# Shaping an antibody Fv against a bacterial SCP2 domain-containing protein

The site on this bacterial SCP2 domain-containing protein poses a problem of mixed chemistry. Its strands and loops expose backbone groups and acidic side chains, while its helices display methionine and leucine among polar amides. A binder has to cover the nonpolar surface while compensating the polar groups for the water they lose.

The target sequence: MKFSFLLYALKIKIQKAAKKSAEFKEHLKEKNFTLVIKTADGKRGRFFTFLNGDVISKKGDDTNANVSLIWKDADSAFKIMASGNNEETMKALQNGILKLEGDAQLALWFTGTIKMMMKA

The starting Fv: VH: EVKLEESGGGLVQAGGSMKLSCVASGFKFEEDYFNWVRQSPEKGLEWVAEILSKKYRSATHYAESVKGRFSISRDDSRSTVYLQMNNLRAEDTGIYYCTRHDGYTTPEDLYWGQGTSVTVSS VL: DIVLTQSPASLAVSPGQRATISCRPSESNSEYRIFLINWFQQKPGQPPKLLIYATSKLASGVPARFTGSGSGTDFSLNIHPMEEDDIAMYFCQQGLKPPKTFGGGTKLEIK

Structure prediction before any mutation:
Amino acid sequence: MKFSFLLYALKIKIQKAAKKSAEFKEHLKEKNFTLVIKTADGKRGRFFTFLNGDVISKKGDDTNANVSLIWKDADSAFKIMASGNNEETMKALQNGILKLEGDAQLALWFTGTIKMMMKA
Amino acid sequence: EVKLEESGGGLVQAGGSMKLSCVASGFKFEEDYFNWVRQSPEKGLEWVAEILSKKYRSATHYAESVKGRFSISRDDSRSTVYLQMNNLRAEDTGIYYCTRHDGYTTPEDLYWGQGTSVTVSS
Amino acid sequence: DIVLTQSPASLAVSPGQRATISCRPSESNSEYRIFLINWFQQKPGQPPKLLIYATSKLASGVPARFTGSGSGTDFSLNIHPMEEDDIAMYFCQQGLKPPKTFGGGTKLEIK
């Protein structure tokens, strides 16, 4: 529940930023792809489709995603994501609590996009 | 047992073309990610290109130094990765290794072939 | 691109002593310095061999005398005790932040 709500809030924040900032909207046009953030058991997740500056996002997995961020479980995901702590994210990657599959360049773009959004 | 065998290297004139092959065995080829990495005395080890698994649409990425000139591809039915190299330059000279890995949070380039030598003469 | 600066370029160590090799990722415009460093050993005429992954994790079949550590922009490979079999080139590598890049290498010799 906490994890799923955090992902929903992220969707809303991205969409609001795109409406408020022409620069952010132009940034979103740089890439067309789908990213999914999910738990390893497949029970929780949300995908984000970036297409021509628009963001579409729904609860669930997308088997055609270009890149997947896969958390071991929802509690770990929420704790680390809500903290915003880069050291905790690094430990999660190192220990396998967070896994990245697919196109790492798109994942890097996404994290940079979130940073840009938070500064705006 | 995992095994990667590169072939297709040799001597080529600057501006010429060459196609490298990497035959893979001993694992589920279609689930794996592959790279080409080259090594020269002047520049050391240099990542060249990657191709993702079939699940991720075999998406490709290239080092800036080869973008537009090199093309990586895979044939899952033959368990083979290719590197098409066009408009070759002297700085492309080196030993080209095929590498395999299964994700970005575990060891990248876990398995290396023995390499194939490419020499670009002016 | 992230430049990995290795030091020293060459190192001679007596058997039984400690060899330490440094790898320093360039500080890019990014405010976040998150790196997972791999270490490779390469003997003449052979491809590189993985020693350490994810900064500090020992690869399968690699002796425990190899250790990796570090964070931020300072990473190291430590070999203790040094053995004659450890004569090789050593490379660090990062791949979490594309494109993948390698250090320039360190030649390790017996003193």

All structures and outcomes here are computed, not measured. Numbering is sequential along each chain; binder residues are marked VH or VL, and unmarked residues belong to the target.

At the start, CDR-H1 and CDR-H2 face target residues Asn64 to Ser68 and Glu101 to Asp103. CDR-H3 reaches Leu93, Leu100 and Ala104, while VL meets helical residues including Met90, Gln94 and Gln105.

## VH R57P and VL I34T

For binding to the target, VH R57P with VL I34T is predicted to be strongly detrimental. In CDR-H2, VH Arg57 rests against Asn64 and hydrogen bonds to its backbone; proline only grazes Asn66, and neighbouring VH Tyr56 loses Val67 and Ser68. In CDR-L1, VL Thr34 still touches Met90, as isoleucine does. Proline may distort its loop, but the two effects cannot be separated. The starting design stays.

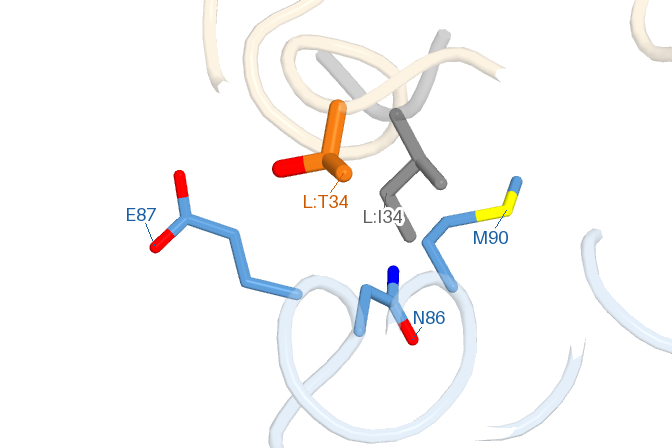
VL I34T beside Asn86, Glu87 and Met90, with the old side chain gray, the new one orange and target residues blue. Each close-up shows one of several predicted models, with close polar atoms joined by dashes; the discussion ignores those that don't recur across predictions.

## VH T106R

When VH T106R is introduced into the starting design, predicted binding holds steady. Neither threonine nor arginine makes a lasting target contact from this CDR-H3 position, so the added charge apparently finds no partner. The substitution is not kept.

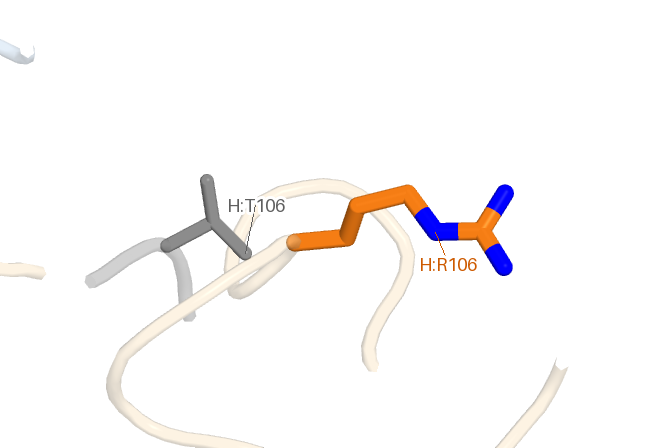
VH T106R, with no target residue near enough to be drawn.

## VH Y104V

VH Y104V, compared with the starting design, is predicted to enhance affinity. In CDR-H3, tyrosine lies against Leu100 and Ala104, whereas valine only brushes Leu100 and Glu101. New contacts appear elsewhere: VL Glu31 with Lys115, VL Leu36 with Leu93, and VL Leu96 with Met90. Removing the bulky ring may let VL settle closer to the helices. This variant becomes the best design so far.

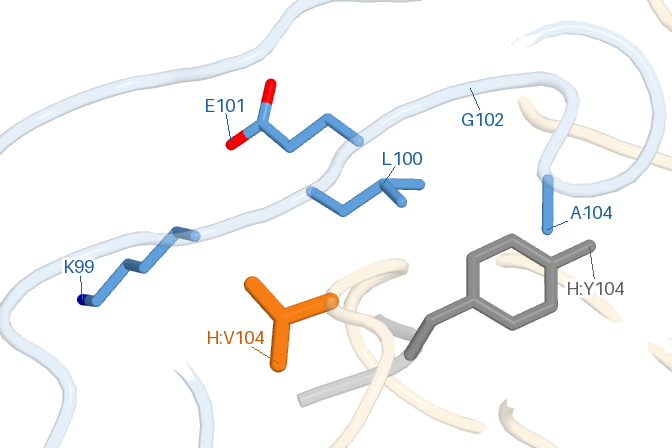
VH Y104V near target Leu100, Glu101 and Ala104.

## VH Y56N

With VH Y56N, modelled affinity falls far below that of the best design so far. This CDR-H2 tyrosine spans Ala65, Asn66, Val67, Glu101 and Gly102, and hydrogen bonds to Ser68 and Glu101. Asparagine makes only glancing contacts, and its neighbours suffer too, with VH Lys55 losing its salt bridge to Glu101. A small amide probably cannot replace the ring's broad surface, and tyrosine stays.

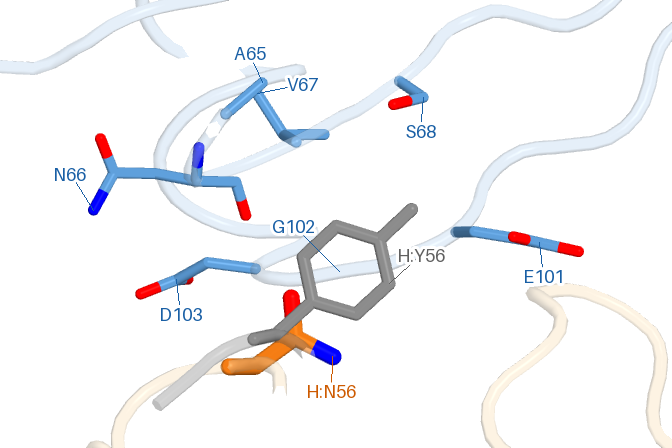
VH Y56N beside target Ala65 to Ser68 and Glu101 to Asp103.

## VH T106R and VL P98L

If VH T106R and VL P98L are made together, the best design so far is expected to be outperformed. In CDR-L3, VL Pro98 touches Gln105 and Leu108. Leucine keeps only Gln105 but adds a hydrogen bond to it through its own backbone, while VL Leu96 gains a similar bond and contact with Leu108.

Replacing proline frees a backbone NH and relaxes the loop, which may suit the target's amide. VH Arg106 has no steady contact and was neutral alone in the starting design, so VL P98L is the likelier cause, although it is not tested alone. Both are carried forward.

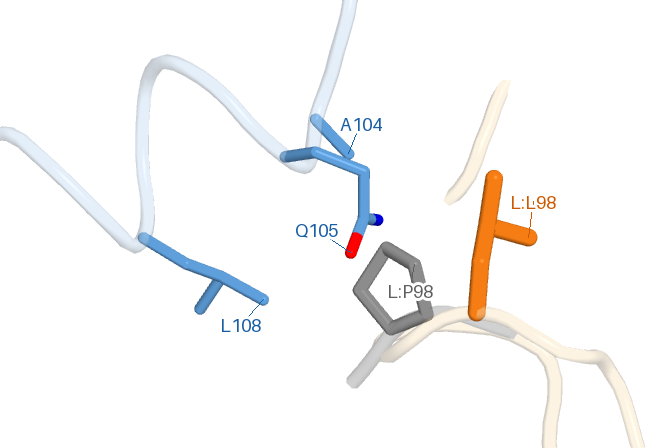
VL P98L beside target Ala104, Gln105 and Leu108.

## VL Y32K and VL I34L

For predicted binding, the CDR-L1 pair VL Y32K and VL I34L is detrimental. VL Tyr32 now leans on Thr111, and lysine finds no stable contact in its place. VL Leu34 preserves isoleucine's contacts with Asn86 and Met90. Farther off, VH Thr105 loses packing against Lys99 and Leu100, and VL Leu98 loses its bond to Gln105. Losing the ring may unsettle the fit, though either substitution could contribute. Neither is kept.

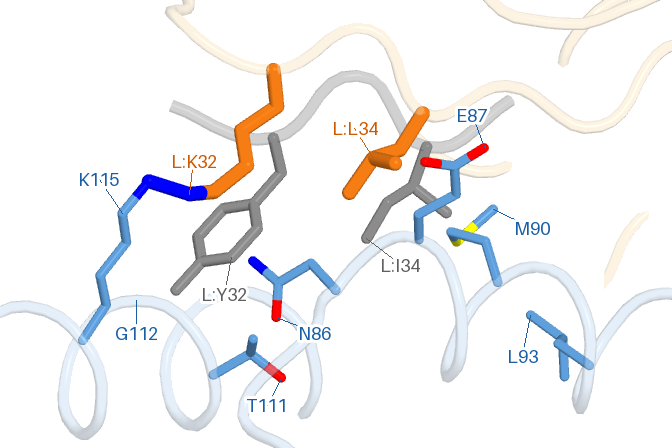
VL Y32K and VL I34L near target Asn86, Met90, Thr111 and Lys115.

## VH Y56W and VH T105Y

When VH Y56W and VH T105Y enter the best design so far, computed binding is about unchanged. VH Trp56 covers the same residues as tyrosine, without the hydrogen bonds to Ser68 and Glu101. In CDR-H3, VH Tyr105 gives up threonine's contacts with Leu93, Lys99 and Leu100, including a bond to the Leu100 backbone. Aromatic coverage may thus matter more than the hydroxyl at VH position 56, although opposing effects could be cancelling. The pair is not adopted.

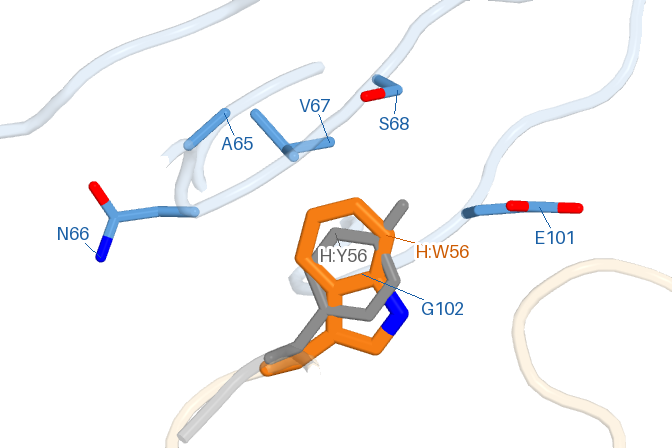
VH Y56W against target Ala65 to Ser68, Glu101 and Gly102.

## VL Y32H and VL L98Q

VL Y32H with VL L98Q is predicted to reduce affinity relative to the best design so far. VL His32 trades packing against Thr111 for a hydrogen bond to Asn86, while VL Gln98 retains leucine's interactions with Gln105. VH Thr105 also slips from Lys99. The smaller, more polar ring is a plausible cause, but it is not isolated. Both substitutions are dropped.

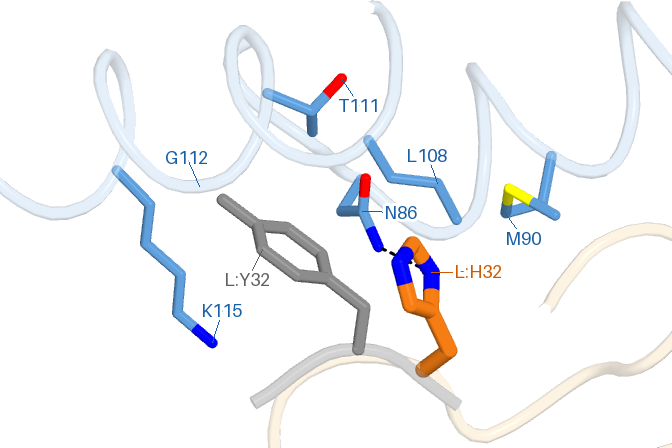
VL Y32H near target Asn86, Met90 and Thr111.

## VL E31S and VL Y32G

With VL E31S and VL Y32G, predicted affinity drops sharply against the best design so far. Beforehand, VL Glu31 lies against Lys115 and VL Tyr32 against Thr111. The variant cannot be placed reliably on the target, so its contacts are unknown. Removing a charge and a ring while adding glycine's flexibility may leave CDR-L1 poorly organized. The pair is discarded.

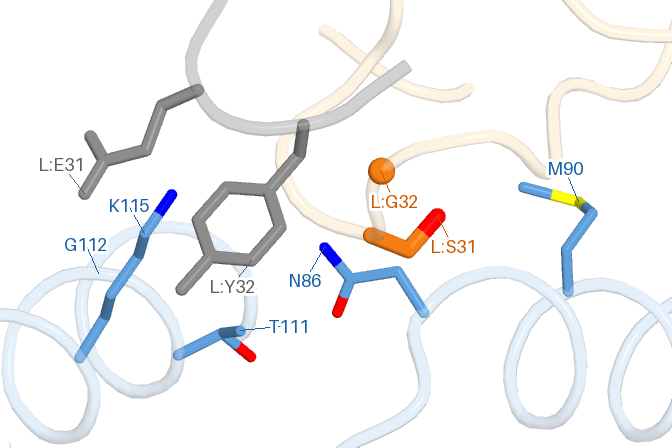
VL E31S and VL Y32G laid onto the earlier design's pose, near target Asn86, Thr111 and Lys115.

## VL E31D and VL L96S

If VL E31D and VL L96S go ahead, the best design so far is expected to remain much the stronger binder. The shorter VL Asp31 only skims Lys115 and Lys119. In CDR-L3, VL Ser96 loses leucine's packing against Leu108 and its backbone bond to Gln105, and the Fv takes a different pose. Lost reach and lost nonpolar surface could both contribute, and neither substitution is kept.

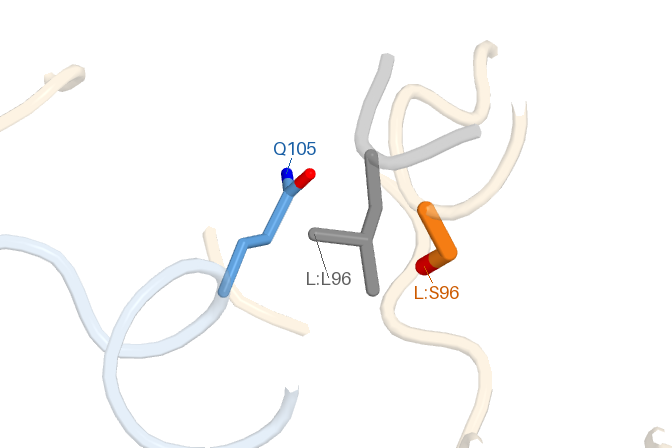
VL L96S near target Gln105, with the old binder laid onto the new pose.

## VH Y33H and VH Y56E

For modelled binding, VH Y33H with VH Y56E is severely detrimental. In CDR-H1, VH Tyr33 touches Gly102 and hydrogen bonds to its backbone, whereas histidine holds no steady contact. VH Glu56 keeps only Gly102 from tyrosine's footprint and brings a negative charge close to Glu101. Repulsion probably compounds the lost contacts, and both tyrosines stay.

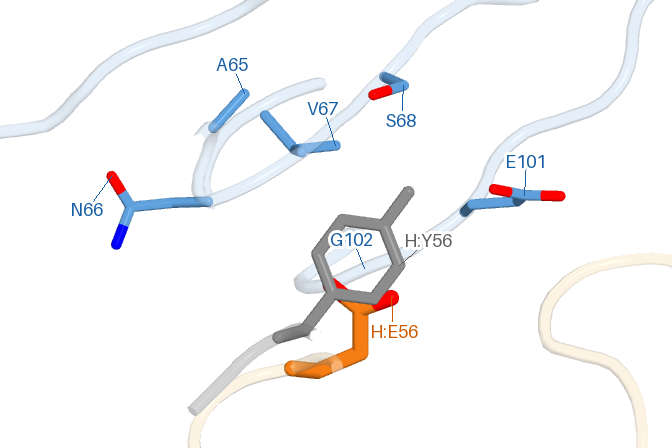
VH Y56E near target Ser68, Glu101 and Gly102.

## VH S53R and VL I34F

When VH S53R and VL I34F are introduced into the best design so far, predicted binding improves. In CDR-H2, VH Ser53 has no lasting contact, but arginine reaches Glu101 and forms a salt bridge. VL Phe34 keeps Asn86 and Met90 and extends to Glu87. VH Arg106 also engages now, touching Asn95 and bonding to the Gln94 backbone. Charge pairing and wider helix coverage may both help, and the two are carried forward together.

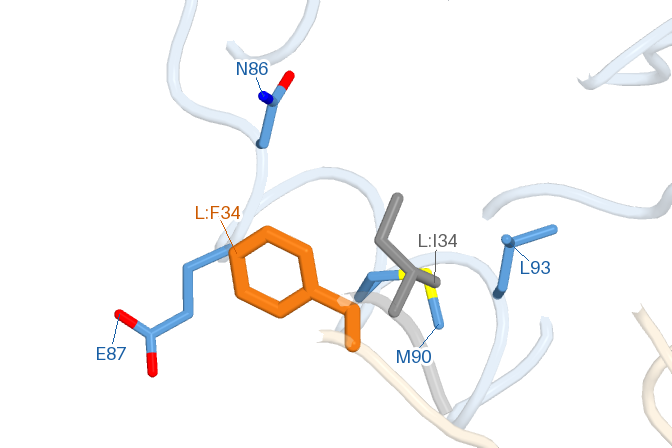
VL I34F against target Asn86, Glu87, Met90 and Leu93.

## VH Y33T and VL F34L

VH Y33T with VL F34L, compared with the best design so far, is predicted to lower affinity. VH Thr33 loses the bond to the Gly102 backbone, and VL Leu34 holds Met90 but releases Asn86 and Glu87. Both side chains seem too short to reach the former partners, though their shares of the loss are unknown. Neither is retained.

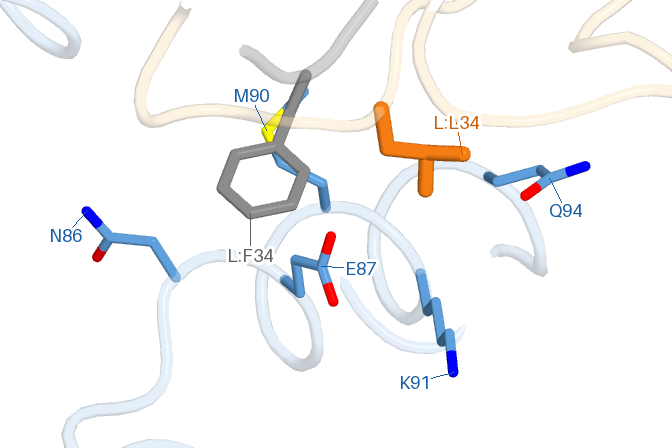
VL F34L beside target Asn86, Glu87 and Met90.

## VH Y33F

With VH Y33F alone, computed affinity is greatly decreased relative to the best design so far. Phenylalanine touches Gly102 but lacks the hydroxyl that bonds to its backbone. VH Arg106 also loses Asn95, and VL Lys97 loses Leu108. This points to an important hydrogen bond, consistent with the histidine and threonine variants, although the contacts do not explain why the threonine pair suffers less. Tyrosine stays.

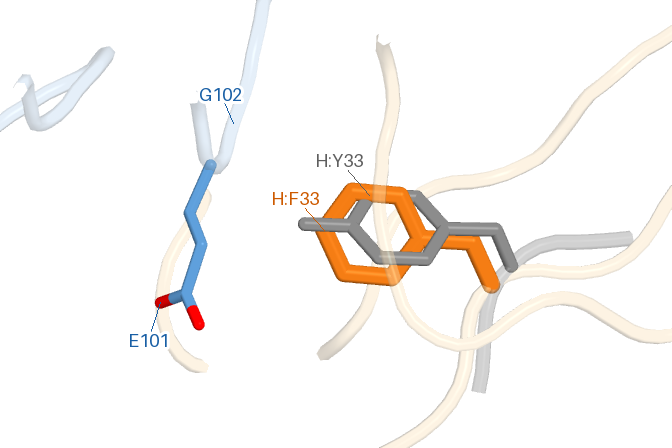
VH Y33F beside target Glu101 and Gly102.

## VH Y56K and VL L98F

If VH Y56K and VL L98F are made, the best design so far is predicted to remain the better binder by far. VH Lys56 hydrogen bonds to Ser68 and the Ala65 backbone and still touches Glu101 and Gly102, but loses the ring's packing along Ala65 to Val67. VL Phe98 touches Gln105 without leucine's backbone bond. Polar bonds may be a poor substitute for the ring, though the VL change could also be costly. Both are dropped.

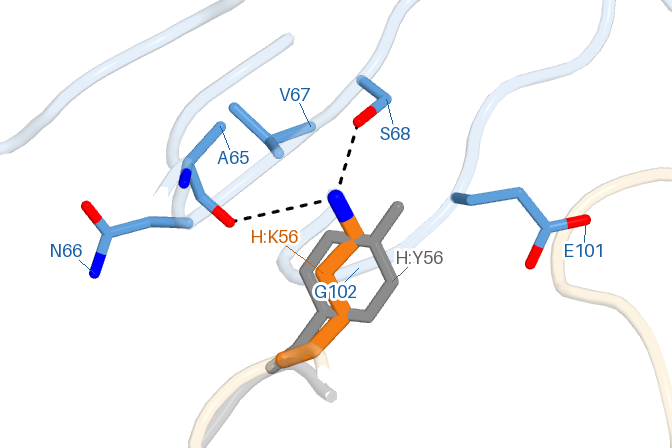
VH Y56K near target Ala65, Ser68 and Glu101.

## VH Y56A and VH V104F

For predicted binding, VH Y56A with VH V104F is highly detrimental. VH Ala56 reduces tyrosine's footprint to a faint contact with Gly102, while VH Leu52 and VH Arg57 lose packing against Gly102 and Asn64, respectively. VH Phe104 adds Glu101 to valine's contact with Leu100. The loss fits the other nonaromatic variants at VH position 56, but restoring bulk at VH position 104 may hurt too. Neither is kept.

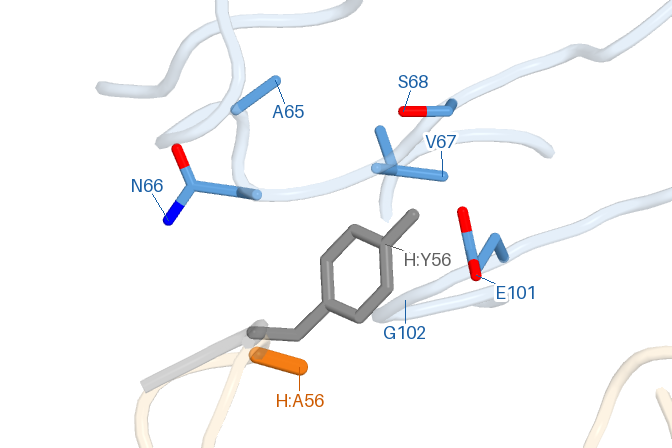
VH Y56A beside target Ala65 to Ser68, Glu101 and Gly102.

## VL L98D

When VL L98D is introduced into the best design so far, modelled binding stays about level. Aspartate keeps leucine's packing and backbone bond with Gln105 and adds a side-chain hydrogen bond, while VL Lys57 gains one to Asn95. The cost of desolvating a carboxylate may offset these gains, or the backbone may simply matter more here. Leucine stays.

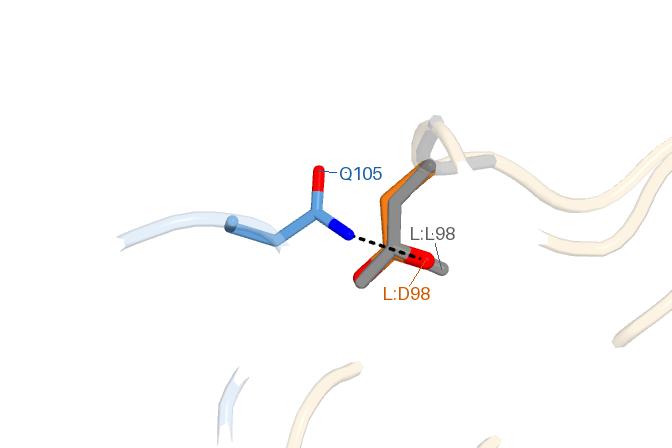
VL L98D beside target Gln105.

## The final design and what the target wants

The best design overall carries VH S53R, VH Y104V, VH T106R, VL I34F and VL P98L. It is predicted to bind far better than the starting Fv, and its interface is modelled with confidence.

Its sequence: VH: EVKLEESGGGLVQAGGSMKLSCVASGFKFEEDYFNWVRQSPEKGLEWVAEILRKKYRSATHYAESVKGRFSISRDDSRSTVYLQMNNLRAEDTGIYYCTRHDGVTRPEDLYWGQGTSVTVSS VL: DIVLTQSPASLAVSPGQRATISCRPSESNSEYRFFLINWFQQKPGQPPKLLIYATSKLASGVPARFTGSGSGTDFSLNIHPMEEDDIAMYFCQQGLKLPKTFGGGTKLEIK

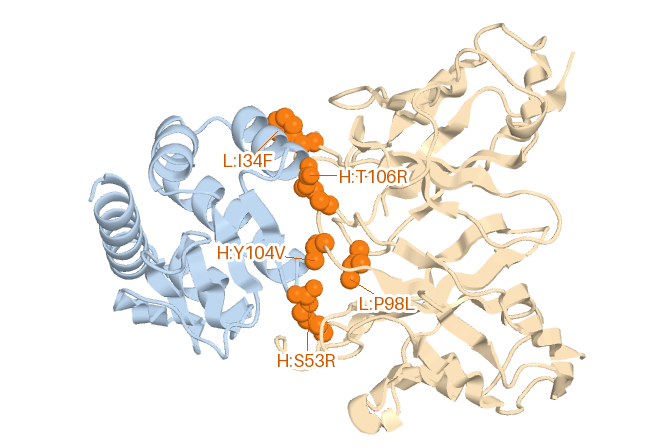
The whole final complex, with the target pale blue, the binder pale orange and side chains that differ from the start as orange spheres.

Against the strands and loops, the predictions favor tyrosine at VH position 33, bonding to the Gly102 backbone, and a large aromatic at VH position 56, spanning Ala65 to Val67, Glu101 and Gly102. Single substitutions support both. Paired substitutions suggest arginine at VH position 53 for Glu101 and at VH position 57 for Asn64. Beside Leu100, compact valine is favored over tyrosine at VH position 104.

Against the helices, the evidence comes mostly from pairs. The predictions favor VL Phe34 over Met90, VL Leu96 against Leu108, and keeping VL Glu31 and VL Tyr32, although those two hold no steady contact in the final model. VL position 98 seems to need a backbone able to bond to Gln105, with leucine and aspartate serving about equally.

The predictions argue against removing the hydroxyl of VH Tyr33 and against small or charged residues at VH position 56, including an acid next to Glu101. More tentatively, they disfavor proline at VH position 57 and trimming the side chains at VL positions 31, 32 and 96.